Side-chain recognition between a minibinder and a bacteriophage minor capsid protein

The target is a bacteriophage minor capsid protein from the Terrabacteria group, or possibly one domain of it, with this sequence: MIEQPLKNYIKNALDNDMYYTINYSSVNDNIVTVYSESGERPSSYKGVLVKPNYQVLIKSSNFEKAYNVADKIYNLLHQLQDIIMRVQLEDRELNFKVYSIEALHLPARLGVDEDKIMSYSINFQAYIKEIKHVQE

The starting minibinder has 78 residues: SALEELEDRTFDAFLDFVGKHGLPPVFSVISRAELSMARARDRLSLRERQRLFRRHVRTIRRLIRAGLRANRRARAAQ

Predicted starting complex, target first:
């Protein structure tokens, strides 16, 4: 739903040398991935608030960087409010107003893998509503 | 219609307030009220819709006040 504009928001705010992707990770080091966590039942009516969930996964062989990036993402997104996110589809643009984003926990250290890459995970719940018109 | 625009603006203002003041449980109540009004638009008279809308507004306001009191209690207990 808003994975791509959410990823772009994180990338632009942190302005670092990490890779940023959505729903897929082809690189194992220095990457931030935004996953959609499906399971929210969609509304049958447009213009009604929805509550999608997202996971942000941070991986880096630089353990201090992994921690610092995870902390920055937590502080950036927790209680983010009053922002518009645009989703580009093949033939149209959807606009969502973000009323709030909440972290569901502090950054969770998942540990170090076989390649000595640290992982952190943060789950977020967003409260968003599709809007028909965006005033410029 | 003018009534539909008023209803939409009212719910949007509640959503903004709930987001700003950190009242996450109230989001679901507002969402249900929005759905209720969307369903009513084809089935209820104008007077019935206005009555239903006012009932939703009273309920949302009550829950906002309760949420604000709960937040103050949580701060005071620290």
């Amino acid at each position: 739903m808003i994975e791509q504009p959410l990823k772009n928001y994180i990338k632009n705010a942190l302005d670092n040398d990490m890779y940023y992707t959505i729903n897929y990770s082809s690189v194992n080091d220095n990457i931030v991935t935004v996953y959609s966590e499906s399971g929210e039942r969609p509304s049958s009516y447009k213009g009604v608030l929805v509550k999608p969930n997202y996971q942000v996964l941070i991986k880096s062989s630089n353990f201090e960087k992994a921690y610092n990036v995870a902390d920055k993402i937590y502080n950036l997104l927790h209680q983010l409010q009053d922002i518009i996110m645009r989703v580009q589809l093949e033939d149209r643009e959807l606009n969502f107003k973000v009323y709030s984003i909440e972290a569901l926990h502090l950054p969770a250290r998942l540990g170090v893998d076989e390649d000595k890459i640290m992982s952190y995970s943060i789950n977020f719940q967003a409260y968003i509503k599709e809007i028909k018109h965006v005033q410029e | 219609s003018a009534l539909e625009e008023l209803e939409d603006r009212t719910f949007d203002a509640f959503l903004d307030f709930v987001g700003k003041h950190g009242l996450p449980p109230v989001f679901s109540v507002i969402s249900r009220a929005e759905l209720s009004m969307a369903r009513a638009r084809d089935r209820l008279s104008l007077r019935e819709r206005q009555r239903l809308f006012r009932r939703h507004v009273r309920t949302i306001r009550r829950l906002i006040r309760a949420g604000l009191r709960a937040n103050r209690r949580a701060r005071a207990a620290q």

The site combines target strands, which present D82, K97, Y99, S100, E102, Y127 and K129, with loop residues including E40, Y45, V48, L49, K51 and Q81. The binder meets it with helix 1, through positions between 12 and 20, and helix 2, through positions between 24 and 39.

All structures and changes in binding described here are predicted, not measured. Each candidate is made from the best design so far, the incumbent, and compared with it.

1. D16R, in helix 1, is predicted to boost binding and is carried forward. The aspartate pairs with target K97 but lies near the like charge of D82. Arginine reverses the arrangement, bridging to D82 while lying against K97 and still touching Y99. Binder D12 switches its salt bridge from K129 to K97, and a backbone hydrogen bond to target Q81 passes from binder K20 to G19. The benefit may come from giving both D82 and K97 an oppositely charged partner.

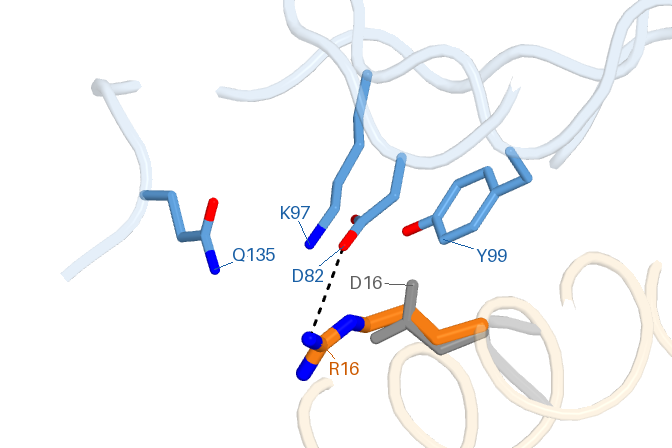
D16R, with the old side chain in gray, the new one in orange, and target D82, K97, Y99 and Q135 in blue. Each close-up shows one of several predicted models, with close polar atoms joined by dashes; the text goes by what most predictions agree on, which may be fewer bonds.

2. K20S leaves predicted affinity about level, and the incumbent stays. Lysine and serine at this helix 1 position both only graze target Q81, so shortening the side chain appears to sacrifice little.

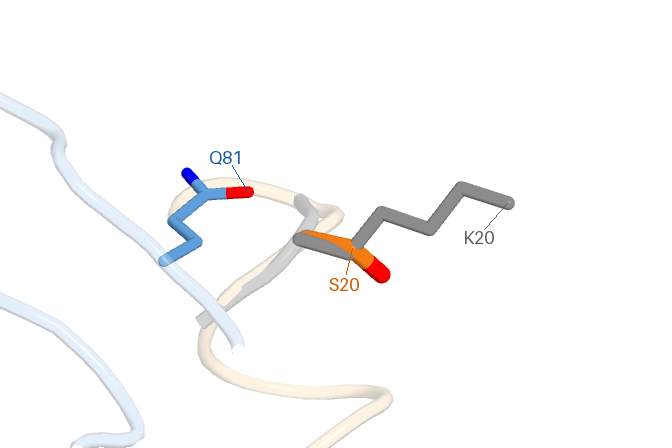
K20S beside target Q81.

3. P24I ranks better and joins D16R in the incumbent. Proline at this helix 2 position rests against target E102, whereas isoleucine reaches Y127 as well. Binder K20 also regains its backbone hydrogen bond to Q81. Added nonpolar contact with the tyrosine is a plausible source of the gain.

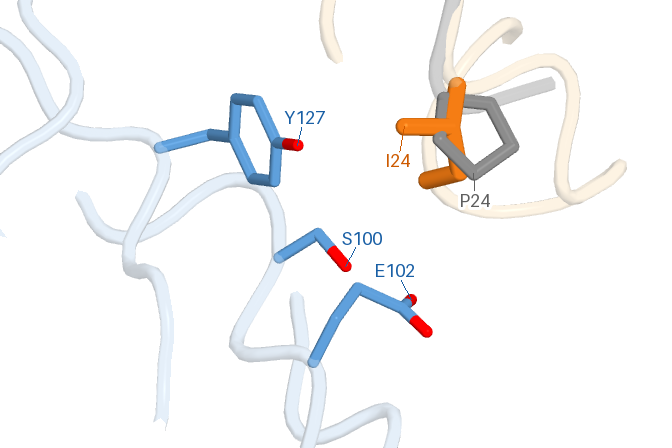
P24I with target S100, E102 and Y127.

4. D12I is strongly disfavored by the calculation and is set aside. In the incumbent, this helix 1 aspartate forms a salt bridge with target K97 and a hydrogen bond with Y99. An isoleucine side chain can supply neither, which probably explains the loss, although the candidate cannot be placed reliably enough to assign new contacts.

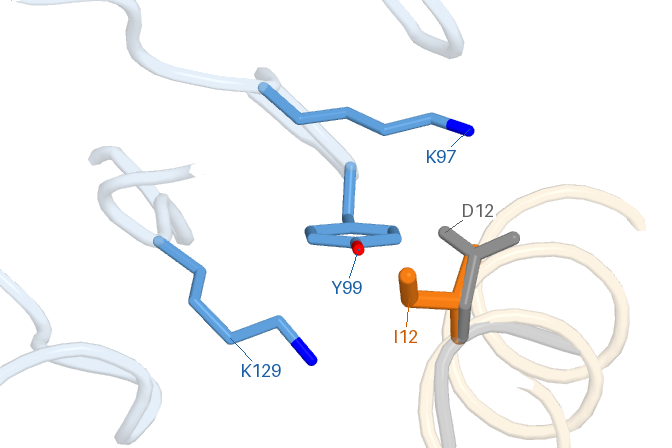
D12I laid onto the incumbent's pose, with target K97, Y99 and K129.

5. With S31Q, predicted affinity rises, and the mutation is retained. Serine in helix 2 touches target L49 and hydrogen-bonds to its backbone. The longer glutamine preserves both interactions and adds a hydrogen bond to target E40, while binder L35 shifts its packing from Y45 to V48. An amide able to link two parts of the target's loop surface seems well suited here.

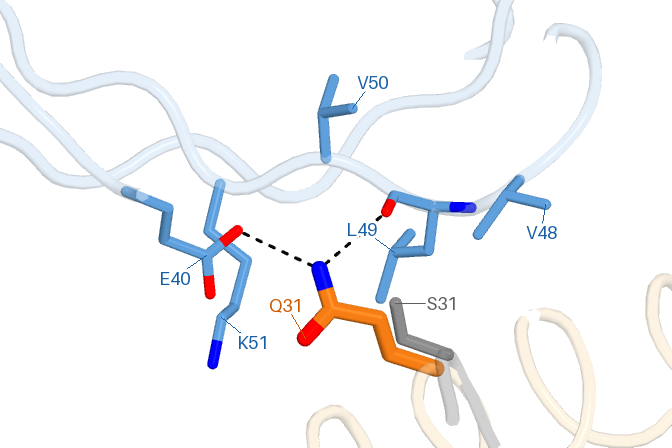
S31Q among target E40, V48, L49, V50 and K51.

6. E34F ranks far worse than the incumbent. The helix 2 glutamate does three jobs, lying against target V48, hydrogen-bonding to the L49 backbone and pairing with K129. No dependable binding arrangement emerges for phenylalanine, whose bulky, uncharged ring is presumably a poor substitute among these polar partners.

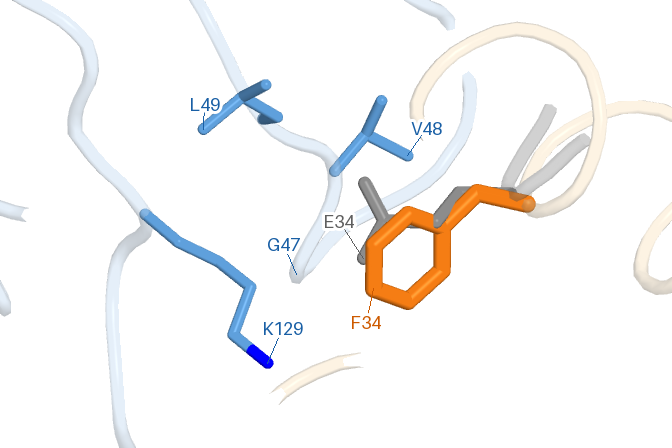
E34F with target G47, V48, L49 and K129.

7. E34N is also far inferior by the score, so glutamate remains. Asparagine keeps the contact with target V48 and the hydrogen bond to the L49 backbone, but loses the salt bridge to K129. Taken together, the mutations at position 34 suggest that polarity alone is insufficient and that a negative charge within reach of the lysine matters.

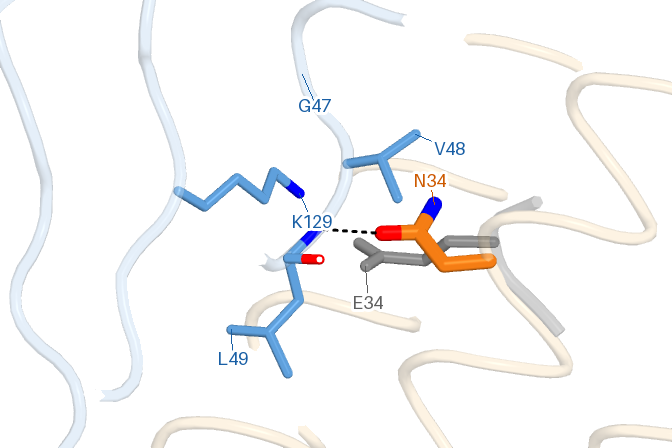
E34N with target G47, V48, L49 and K129.

8. L15I is predicted to diminish binding sharply and is not kept. Both isomers reach from helix 1 to target L49 and Y99, but with isoleucine, binder F27 loses contact with Y99 and K20 loses its backbone hydrogen bond to Q81. Branching closer to the main chain may disturb the fit of neighboring groups even though size and hydrophobicity are conserved.

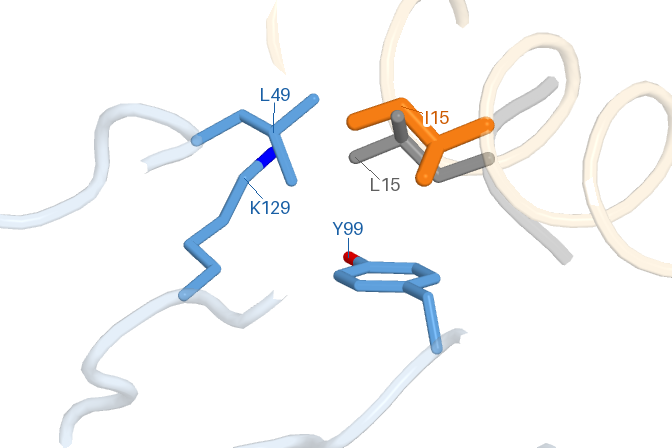
L15I beside target L49, Y99 and K129.

9. Predicted affinity falls steeply with L15P, and leucine stays. The packing against target L49 and Y99 disappears, leaving only a glancing contact with Q81, and binder K20 again loses its hydrogen bond. Proline lacks a backbone amide hydrogen and may distort helix 1. Both replacements point to a need for leucine's particular shape.

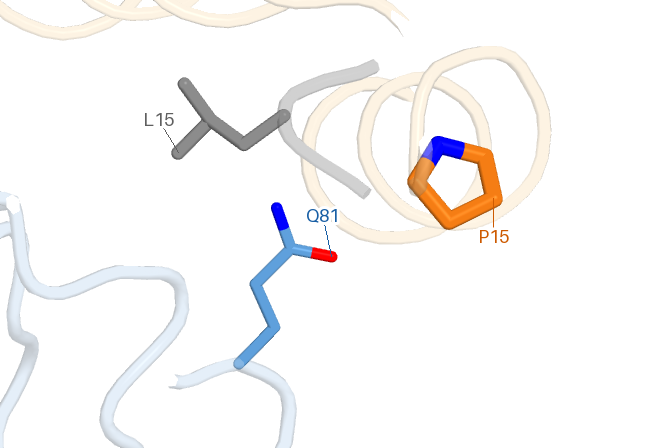
L15P near target Q81, with the old binder laid onto the new pose.

10. F27Y ranks about even with the incumbent and is not adopted. Either ring, projecting from helix 2, lies against target L49, Y99 and Y127. Tyrosine exchanges packing on S100 for a hydrogen bond to it, while binder G19 loses its backbone bond to Q81. These changes may offset each other, with the shared ring doing most of the work.

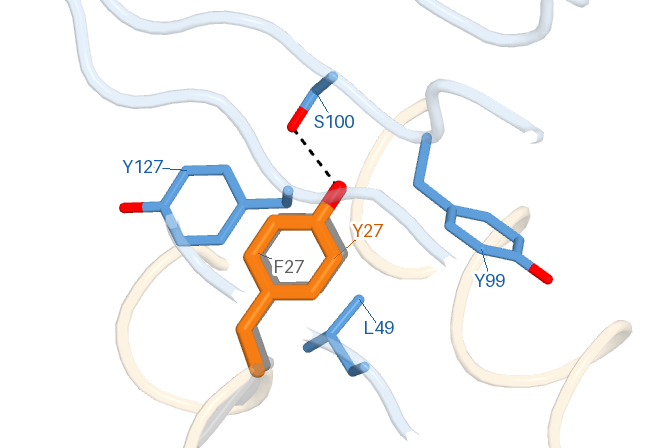
F27Y among target L49, Y99, S100 and Y127.

11. G19A is neutral by the score, so helix 1 keeps its glycine. Alanine preserves the backbone hydrogen bond to target Q81 and adds packing against that residue. Elsewhere, binder Q31 gains a hydrogen bond to K51 and K20 loses its bond to Q81. A methyl group appears to fit without bringing a net advantage.

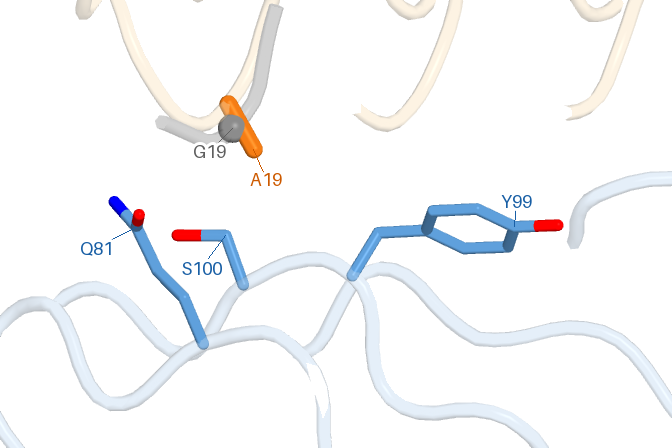
G19A with target Q81, Y99 and S100.

12. R39K makes no appreciable difference to predicted binding, and the incumbent stands. Arginine and lysine both rest on target Y45 from helix 2. A long, positively charged side chain of either kind seems adequate for this contact.

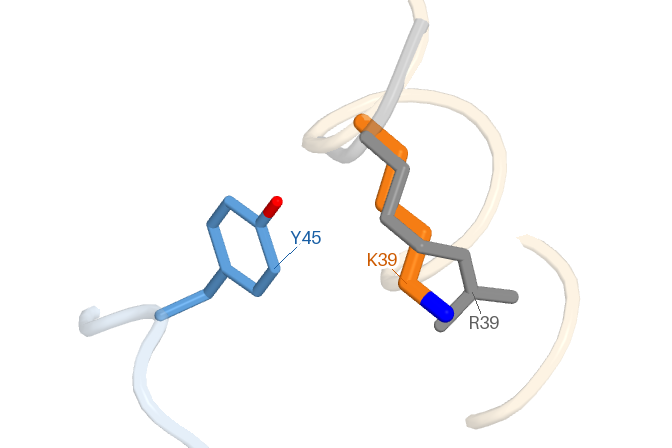
R39K beside target Y45.

13. K20R is neither favored nor disfavored by the calculation, and lysine is retained. The backbone hydrogen bond to target Q81 gives way to marginal contacts with Q81 and D82, with no salt bridge to the aspartate. As with serine, the identity of this side chain appears to matter little.

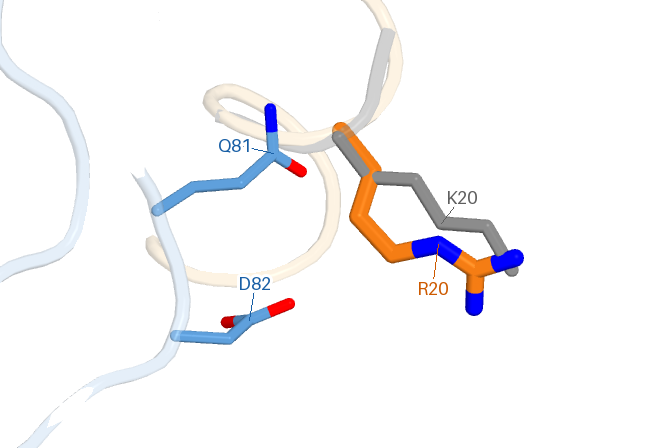
K20R near target Q81 and D82.

14. F27P is predicted to diminish binding greatly and is rejected. Phenylalanine spans target L49, Y99, S100 and Y127, whereas the proline candidate yields no trustworthy model of the complex. Since tyrosine is tolerated, removal of the aromatic ring is a likely cause, perhaps compounded by strain in helix 2.

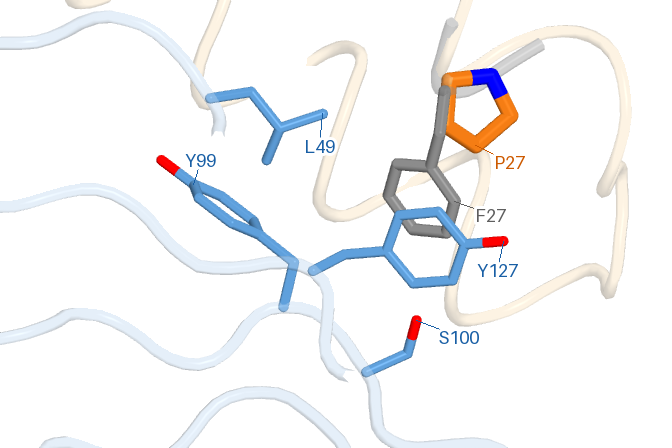
F27P with target L49, Y99, S100 and Y127.

15. G19L ranks much worse, leaving the incumbent in place. Glycine makes a backbone hydrogen bond to target Q81, but with leucine the binder's placement becomes uncertain. The tolerance of alanine suggests a size limit, with room for a methyl group where helix 1 approaches the target but not for a large branched chain.

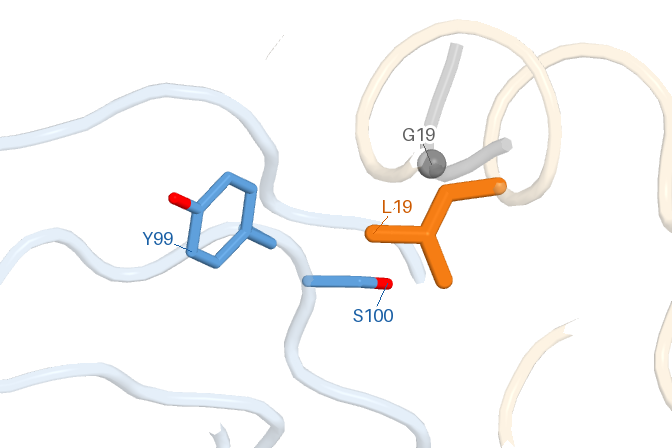
G19L beside target Y99 and S100.

16. The calculation heavily disfavors Q31V, and glutamine stays. Valine still touches target L49 but forfeits the hydrogen bonds to its backbone and to E40. Binder E34 also loses contact with V48, and new packing of binder R16 on D82 and L35 on Y45 does not compensate. The results for serine, glutamine and valine together suggest that this position depends on hydrogen bonding.

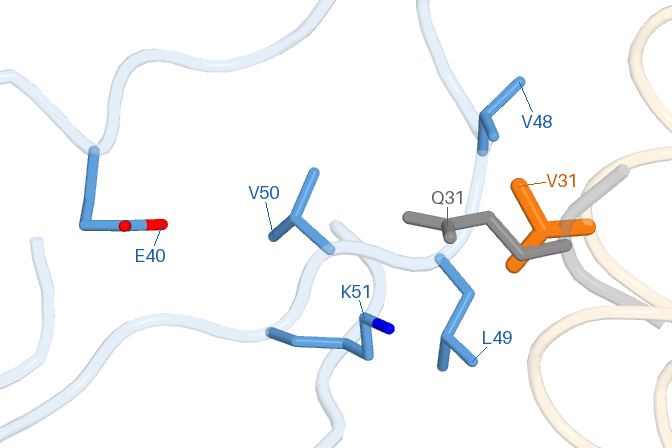
Q31V among target E40, V48, L49, V50 and K51.

The best design overall is D16R+P24I+S31Q, which ranks far better than the start and has a confidently predicted interface: SALEELEDRTFDAFLRFVGKHGLIPVFSVIQRAELSMARARDRLSLRERQRLFRRHVRTIRRLIRAGLRANRRARAAQ

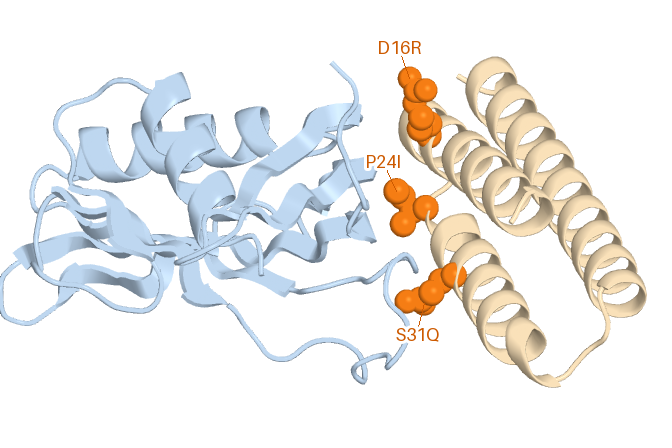
The final complex, with the target in pale blue, the binder in pale orange and the side chains of D16R+P24I+S31Q as orange spheres.

The predictions favor a binder that covers target L49, Y99 and Y127 with closely fitted, largely nonpolar side chains: leucine at binder position 15, phenylalanine or tyrosine at 27, and isoleucine in preference to proline at 24. Around this center they favor complementary charges, with binder D12 facing K97, R16 facing D82 and E34 facing K129. Glutamine at 31 has the reach to hydrogen-bond with both target E40 and the L49 backbone. Position 19 is best kept small, as glycine or alanine, while 20 accepts lysine, serine or arginine and 39 accepts arginine or lysine.

The changes to avoid, by the same predictions, are loss of the carboxylate at 12 or 34, a nonpolar side chain such as valine at 31, bulk at 19, and proline at 15 or 27. At position 15 even isoleucine is costly, which suggests that this surface selects for side-chain shape as well as hydrophobicity.